# A nanobody against a DXP reductoisomerase domain

An aspartate offers its negative charge at one edge of a largely helical site on the target, a DXP reductoisomerase C-terminal domain-containing protein from Alphaproteobacteria. Every structure and outcome here is a model's prediction, plausible but untested by experiment.

Target sequence: MKRLDLAQISRLDFEAPDDTQFPALRMAREALRQGGFAPTILNAANEIAVAAFLDRRIGFLDITSVVENCLAAFPHSEPDSLESIYDMDARVRAQADICIKALA

Starting nanobody: QVKLEESGGGLVQAGRSLRLSCAASEHLFKRRFMGWFRQAPGKERESVAVIVSDKGKTSYADSVKGRFTISRDNAKKTLYLQMNSLKPEDTAVYYCAAFEGGFGGESSWGQGTQVTVSS

Co-folded model of the target and the binder:
Amino acid sequence: MKRLDLAQISRLDFEAPDDTQFPALRMAREALRQGGFAPTILNAANEIAVAAFLDRRIGFLDITSVVENCLAAFPHSEPDSLESIYDMDARVRAQADICIKALA
Amino acid sequence: QVKLEESGGGLVQAGRSLRLSCAASEHLFKRRFMGWFRQAPGKERESVAVIVSDKGKTSYADSVKGRFTISRDNAKKTLYLQMNSLKPEDTAVYYCAAFEGGFGGESSWGQGTQVTVSS
């Protein structure tokens, strides 16, 4: 179902391709496939970017840019402890903030 | 083929300045984010500065804000880091990076250039 022009398509169902309209879903699916730190990086970056978007500091499409930067900037290796996950989460949030300040 | 190449590192006294350069291939220079990272001995690599290509806006880690300036020369496809008022804690290998798509995409990193700040 495509939802962008529901009013123009009347009350009938409208459908759009998943991957072309929902980059967040594509990124979440791929993070789960890769495993390791990838879901941690995605979650941390996404939380910071969405908050910045809701505060109107960045645009909607900037959320994807921030998350992609963070996924590229950090290793996707396997965590070796719970502490390493917390450390990665903190480092990713700091990087996301740096990117958001450059986009704002 | 070399995609990113840093230069300009060296030994410098505290309080002095250095300018790092990063020559980039055309496709990497077009990435929305480019940046500088550094890694001190025994520490994780950390972000130093980021620049956004479409408006040239910049952002800095708190530890370098006010002292370091990131910039780019589009004609030369070169990224710069001007480092003023250097401190011993700035001692690290500095890396230039251009950020491609996240998953399995090529994060292109340079080989790094050593900066050593003596007290």

Numbering is sequential along each chain, not an antibody scheme. The aspartate is target Asp62, paired with binder Arg32. Each round edits the template, the best nanobody so far, and is compared with it.

## Round 1

In the binder's CDR3, Phe103 lies against target Met27, Glu30, Ala31, Gln34, Leu71 and His76, while Gly105 has no steady partner. Is binding impaired by F103G/G105A?

Yes, it is predicted to be impaired, and the template stays. Neither new residue holds a contact, so the lost ring probably goes uncompensated.

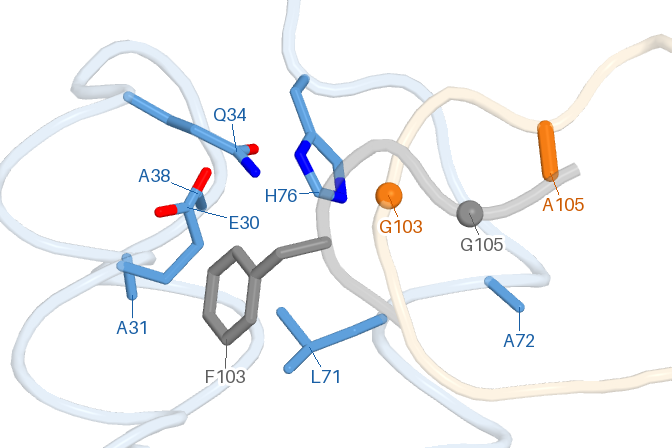
F103G/G105A near target Glu30, Gln34 and His76, with old side chains gray, new ones orange and target residues blue. Here and below, any dashes link polar atoms that lie close in one sampled model; the discussion ignores those that don't recur across predictions.

## Round 2

Binder Gly101 has no lasting contact, and Ser107 hydrogen-bonds to the backbone of target Ala72. If I introduce G101L/S107A, does binding go down?

No, predicted binding goes up, and this becomes the template. Leu101 covers target Ser65, Glu68 and Asn69, plausibly burying more helix surface, while Ala107 bonds to Ala72 backbone to backbone. Binder Lys55 reaches target Leu103, and binder Phe103 shifts to target Arg26.

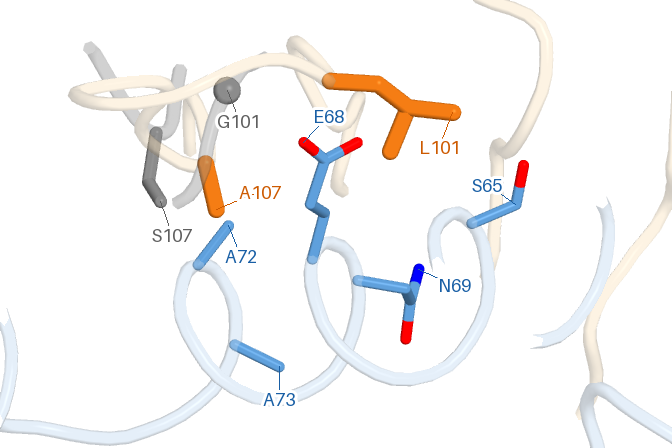
G101L/S107A beside target Ser65, Glu68, Asn69 and Ala72.

## Round 3

The backbone of binder Gly102 hydrogen-bonds to target Glu68, and Phe103 rests against target Arg26. Would G102L/F103I make the binder better?

Probably not; it looks far worse, with no reliable placement on the target. Two branched side chains may not suit this stretch of loop.

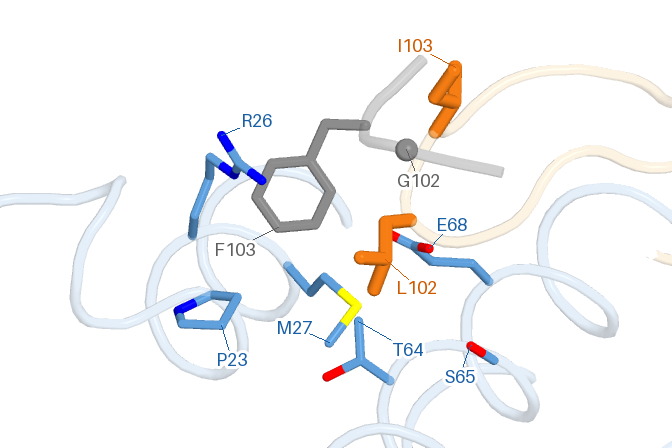
G102L/F103I overlaid on the earlier pose, near target Arg26 and Glu68.

## Round 4

Binder Phe103 now leans on target Arg26, and Gly105 grazes target Ala72. Is binding impaired by F103G/G105A on this template?

No, it is predicted to be preserved, and the template stays. Gly103 only brushes the target, but Ala105 meets target Glu68, Leu71 and Ala72. Unlike in round 1, the ring may have less to lose and the methyl somewhere to sit.

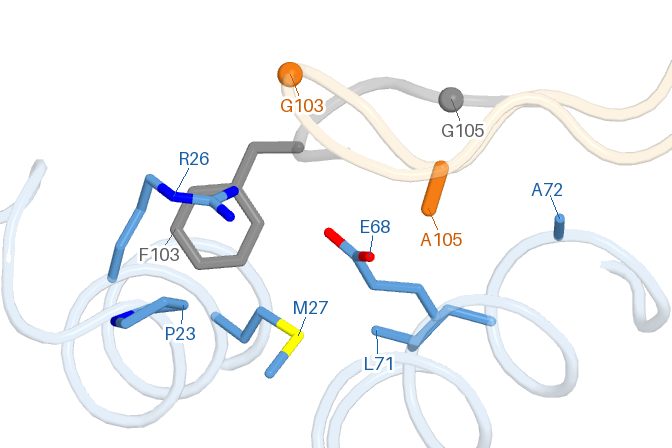
F103G/G105A near target Arg26, Glu68, Leu71 and Ala72.

## Round 5

Binder Gly102 bonds to target Glu68, and Gly105 skims target Ala72. If I introduce G102S/G105A, does binding go down?

Yes, the prediction drops sharply. Ser102 loses the bond, Ala105 adds little, and binder Lys55 leaves target Leu103. The loop may need glycine's backbone freedom at 102, though neither edit is isolated.

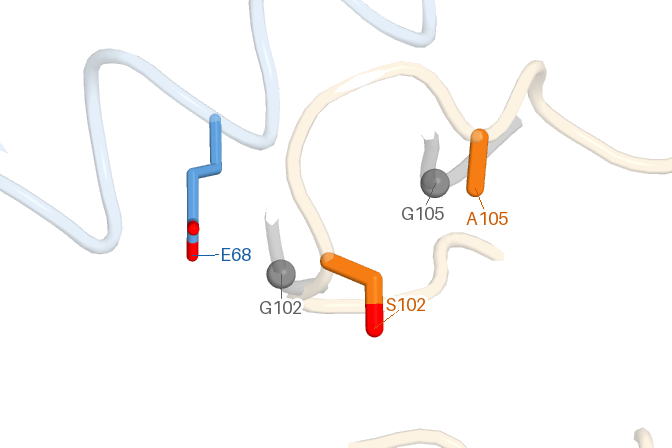
G102S/G105A beside target Glu68.

## Round 6

In CDR1, binder Phe33 lies across target Ser65, Cys99 and Leu103; in CDR3, Glu100 hardly reaches target Ala72. Would F33S/E100I make the binder better?

Probably not; it looks worse. The nanobody docks differently, with Ser33 unengaged and Ile100 against target Leu25. The ring may have anchored the original pose.

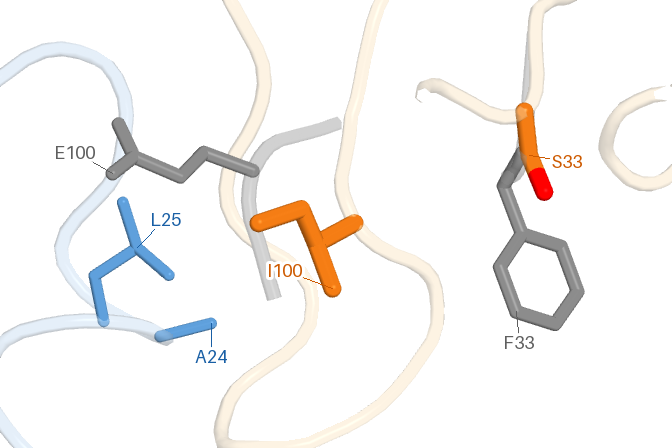
F33S/E100I near target Ala24 and Leu25, with the old binder overlaid on the new pose.

## Round 7

Binder Arg32 forms a salt bridge with target Asp62 and a hydrogen bond with Ser65, while Gly102 bonds to target Glu68. Is binding impaired by R32K/G102N?

Yes, in the model it is impaired. Lys32 keeps the bridge and Asn102 the backbone bond, but the Ser65 bond goes, and binder Leu101 leaves target Asn69. These small losses may add up.

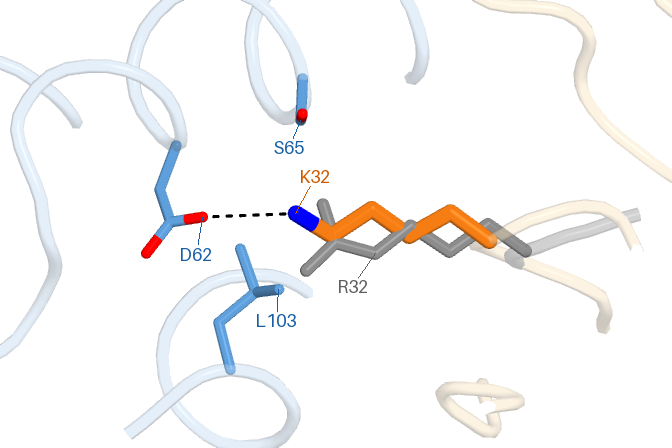
R32K beside target Asp62 and Ser65.

## Round 8

In CDR2, binder Ser59 bonds to the backbone of target Ile98 and nestles against Lys101 and Ala102. Binder Phe103 touches target Arg26. If I introduce S59M/F103D, does binding go down?

Yes, predicted binding falls steeply, and no trustworthy pose emerges. Methionine lacks serine's hydroxyl, and aspartate could be repelled by target Glu30 and Glu68.

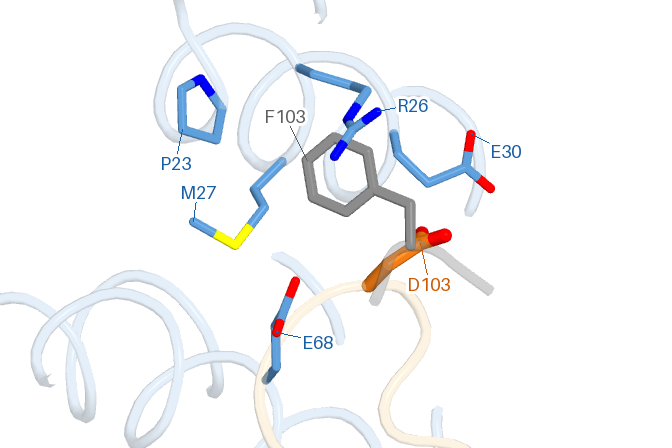
F103D overlaid on the earlier pose, near target Arg26, Glu30 and Glu68.

## Round 9

Binder Arg32 holds target Asp62 and Ser65, and Ala107 sits against target Ala72. Would R32W/A107L make the binder better?

Probably not; it looks much worse, and its docking is uncertain. Tryptophan cannot form the salt bridge, and leucine may crowd a close backbone approach.

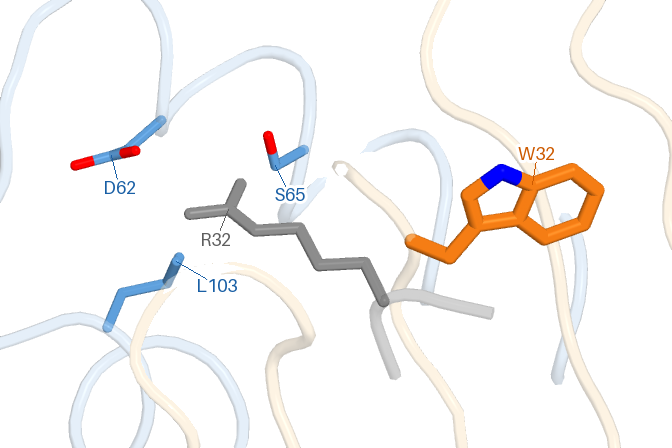
R32W near target Asp62, Ser65 and Leu103.

## Round 10

Binder Gly105 and Glu106 each just brush target Ala72. Is binding impaired by G105A/E106Y?

Not at all; it is predicted to be enhanced, and the pair enters the template. Ala105 meets target Glu68 and binder Phe37 regains target Ala73, while Tyr106 stays marginal. Alanine may steady the loop, and shedding a negative charge near Glu68 may help.

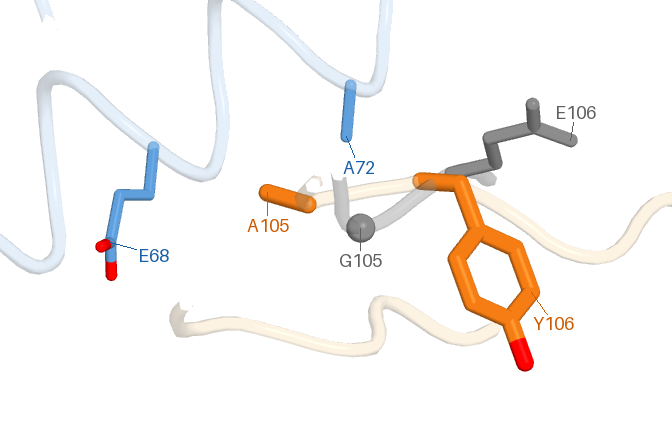
G105A/E106Y beside target Glu68 and Ala72.

## Round 11

Binder Arg32 pairs with target Asp62, and Thr58 grazes target Ala102. If I introduce R32F/T58L, does binding go down?

Yes, it drops heavily in the model, which cannot place the nanobody reliably. Leaving Asp62 without its positive partner is a plausible cause, though Leu58 may contribute.

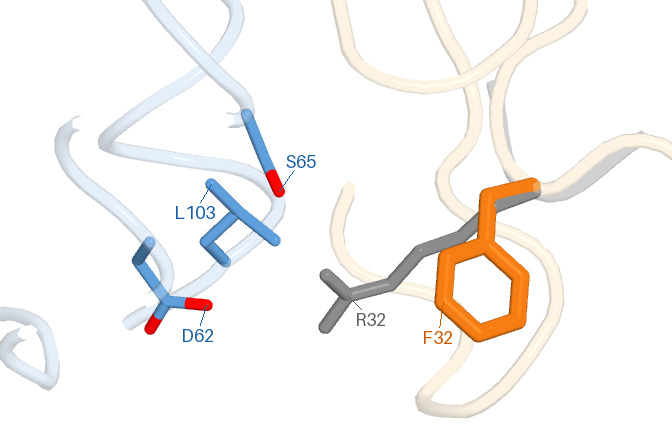
R32F overlaid on the earlier pose, near target Asp62 and Ser65.

## Round 12

Binder Tyr106 skims target Ala72, and Ala107 presses against it. Would Y106F/A107M make the binder better?

Probably not; it looks far worse, without a dependable pose. Position 106 loses only a hydroxyl, so suspicion falls on bulk at 107, as in round 9.

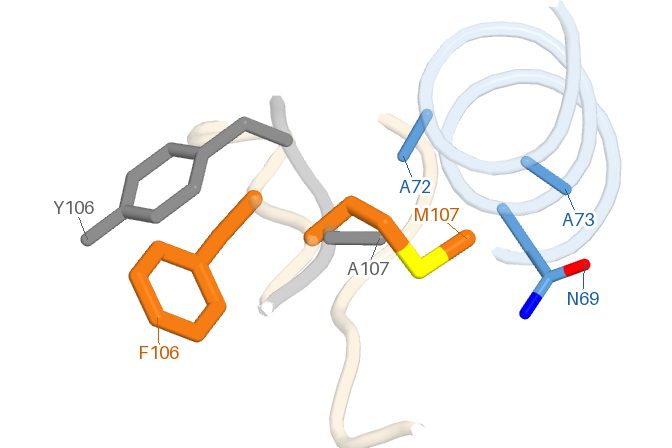
Y106F/A107M overlaid on the earlier pose, near target Asn69, Ala72 and Ala73.

## Round 13

Binder Arg32 bridges to target Asp62, and Phe103 rests against target Arg26. Is binding impaired by R32N/F103G?

Yes, severely, the model predicts. Asn32 finds no partner, Gly103 scarcely reaches the target, and binder Phe33 slips off target Ser65. Since round 4 tolerated Gly103, the missing salt bridge is the likelier cause.

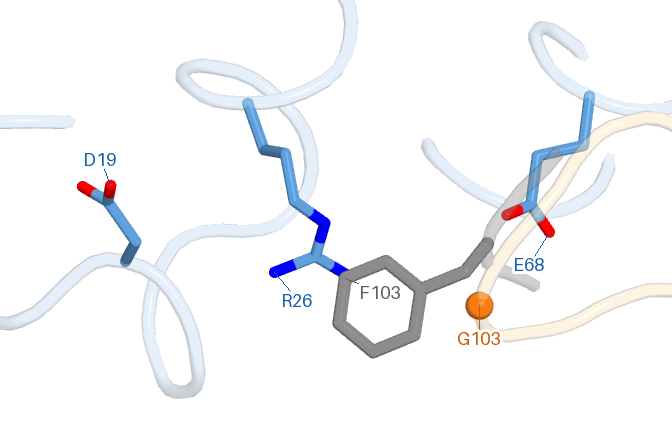
F103G near target Arg26 and Glu68.

## Round 14

Binder Arg32 pairs with target Asp62, and Phe33 covers target Ser65, Cys99 and Leu103. If I introduce R32H/F33I, does binding go down?

Yes, predicted binding plunges, and the pose is unresolved. Histidine is shorter and mostly neutral, and isoleucine lacks a broad ring, so both neighboring grips may weaken together.

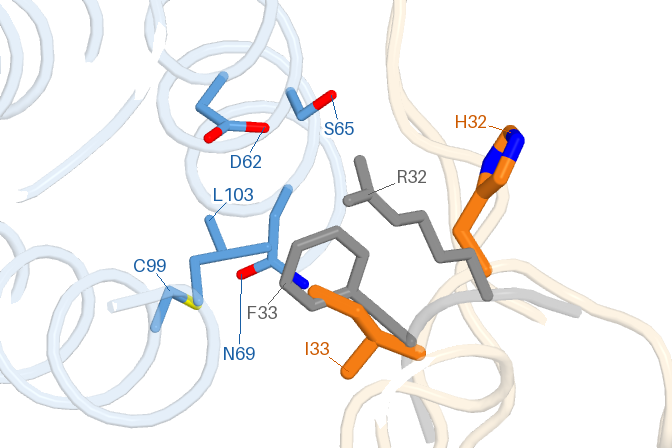
R32H/F33I overlaid on the earlier pose, near target Asp62, Ser65, Cys99 and Leu103.

## Round 15

Binder Phe29, in CDR1, has no steady target contact, and Phe103 leans on target Arg26. Would F29D/F103Y make the binder better?

Probably, yes, and this becomes the template. Tyr103 keeps Arg26, Asp29 stays unengaged, and binder Phe33 adds target Asn69. Tyrosine may suit these charged surroundings, but the contacts do not clearly explain the gain.

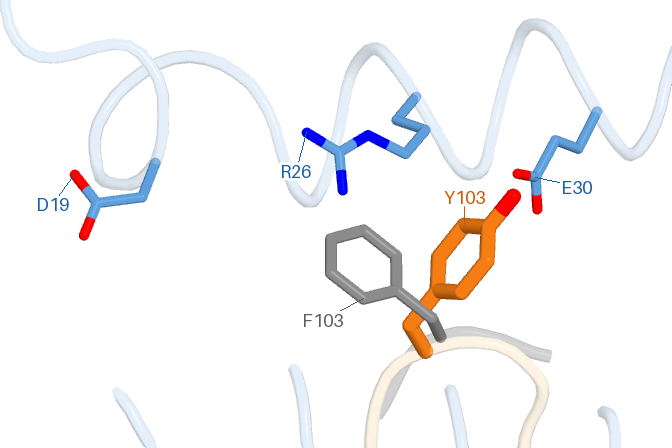
F103Y near target Asp19, Arg26 and Glu30.

## Round 16

Binder Arg32 holds target Asp62 and Ser65, and Phe99 lies against target Asn69 and Ala73. Is binding impaired by R32K/F99R?

Yes, it is predicted to be greatly impaired, with no convincing pose. Lysine can keep the salt bridge, as round 7 shows, so burying a charge at 99 may be the larger problem.

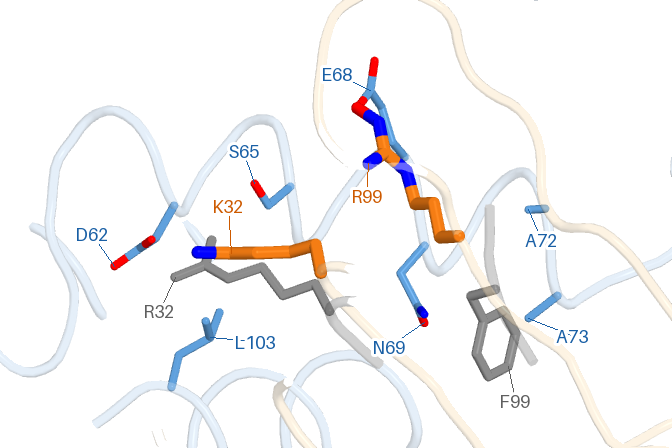
R32K/F99R near target Asp62, Ser65, Asn69 and Ala73.

## Round 17

Binder Arg31 has no lasting contact, while Arg32 engages target Asp62 and Ser65. If I introduce R31F/R32K, does binding go down?

No, the prediction holds steady, and the template stays. Phe31 is unengaged, while Lys32 bridges to Asp62 and lies against Ser65. Lysine apparently can serve here, which points further toward Arg99 in round 16.

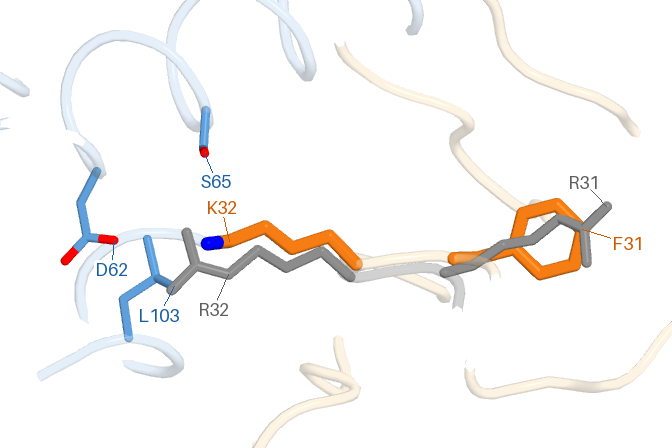
R31F/R32K near target Asp62 and Ser65.

## Round 18

Binder Ser59 bonds to the backbone of target Ile98, and Leu101 covers target Ser65, Glu68 and Asn69. Would S59R/L101N make the binder better?

Probably not; it looks far worse and has no settled pose. Arginine may crowd its niche and repel target Lys101, while asparagine gives up leucine's nonpolar surface.

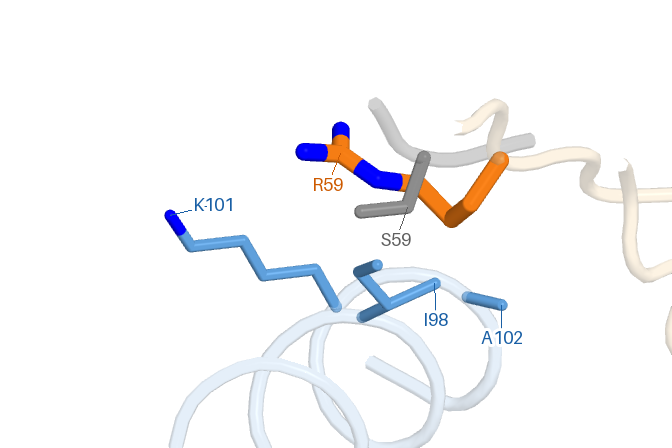
S59R beside target Ile98, Lys101 and Ala102.

## Round 19

Binder Val50 touches target Ile98, and Leu101 spans target Ser65, Glu68 and Asn69. Is binding impaired by V50A/L101G?

Yes, modelled binding is impaired. Ala50 only grazes target Ile98 and Ala102, and Gly101 holds no contact. Both truncations probably leave gaps.

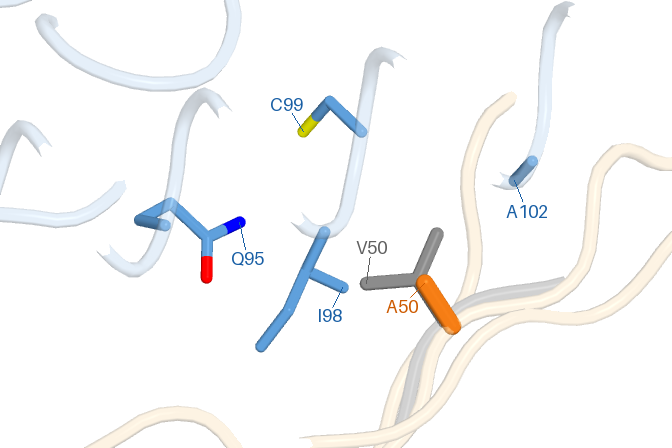
V50A near target Ile98 and Ala102.

## What this target wants

The best design is the round 15 template, carrying F29D/G101L/F103Y/G105A/E106Y/S107A. It is predicted to bind far better than the start, with a confidently modelled interface.

Final nanobody: QVKLEESGGGLVQAGRSLRLSCAASEHLDKRRFMGWFRQAPGKERESVAVIVSDKGKTSYADSVKGRFTISRDNAKKTLYLQMNSLKPEDTAVYYCAAFELGYGAYASWGQGTQVTVSS

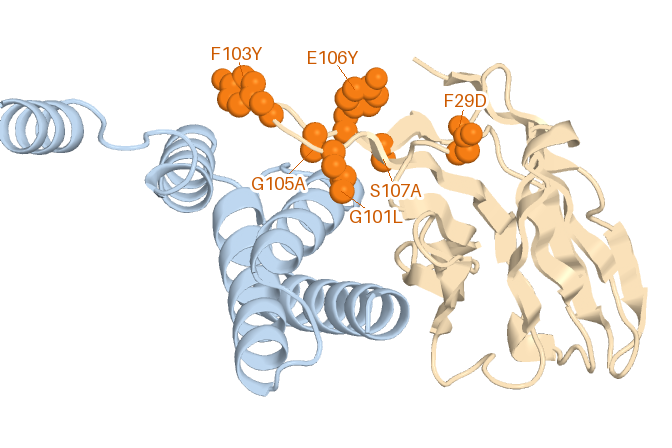
The final complex, with the target pale blue, the binder pale orange and side chains that differ from the start as orange spheres.

Edits always come in pairs, so single-position preferences are inferences. The predictions favor a long positive side chain, arginine or lysine, at binder position 32 for target Asp62. They favor phenylalanine at 33 over target Cys99 and Leu103, phenylalanine at 99 over Asn69 and Ala73, and leucine at 101 along the same helix. Around target Ile98, they favor valine at 50 and a small hydrogen-bonding serine at 59. Unedited framework residues, including Phe37, Arg45, Ser47 and Trp109, add contacts with target Ala73, Arg91 and Gln95.

Elsewhere in CDR3, the predictions favor glycine at 102, alanine at 105 and 107, and tyrosine at 103 beside target Arg26, although that ring is not always needed. They disfavor neutral residues at 32, bulk at 59, 102 or 107, charge at 99, and shrinking the nonpolar side chains at 33, 50 and 101.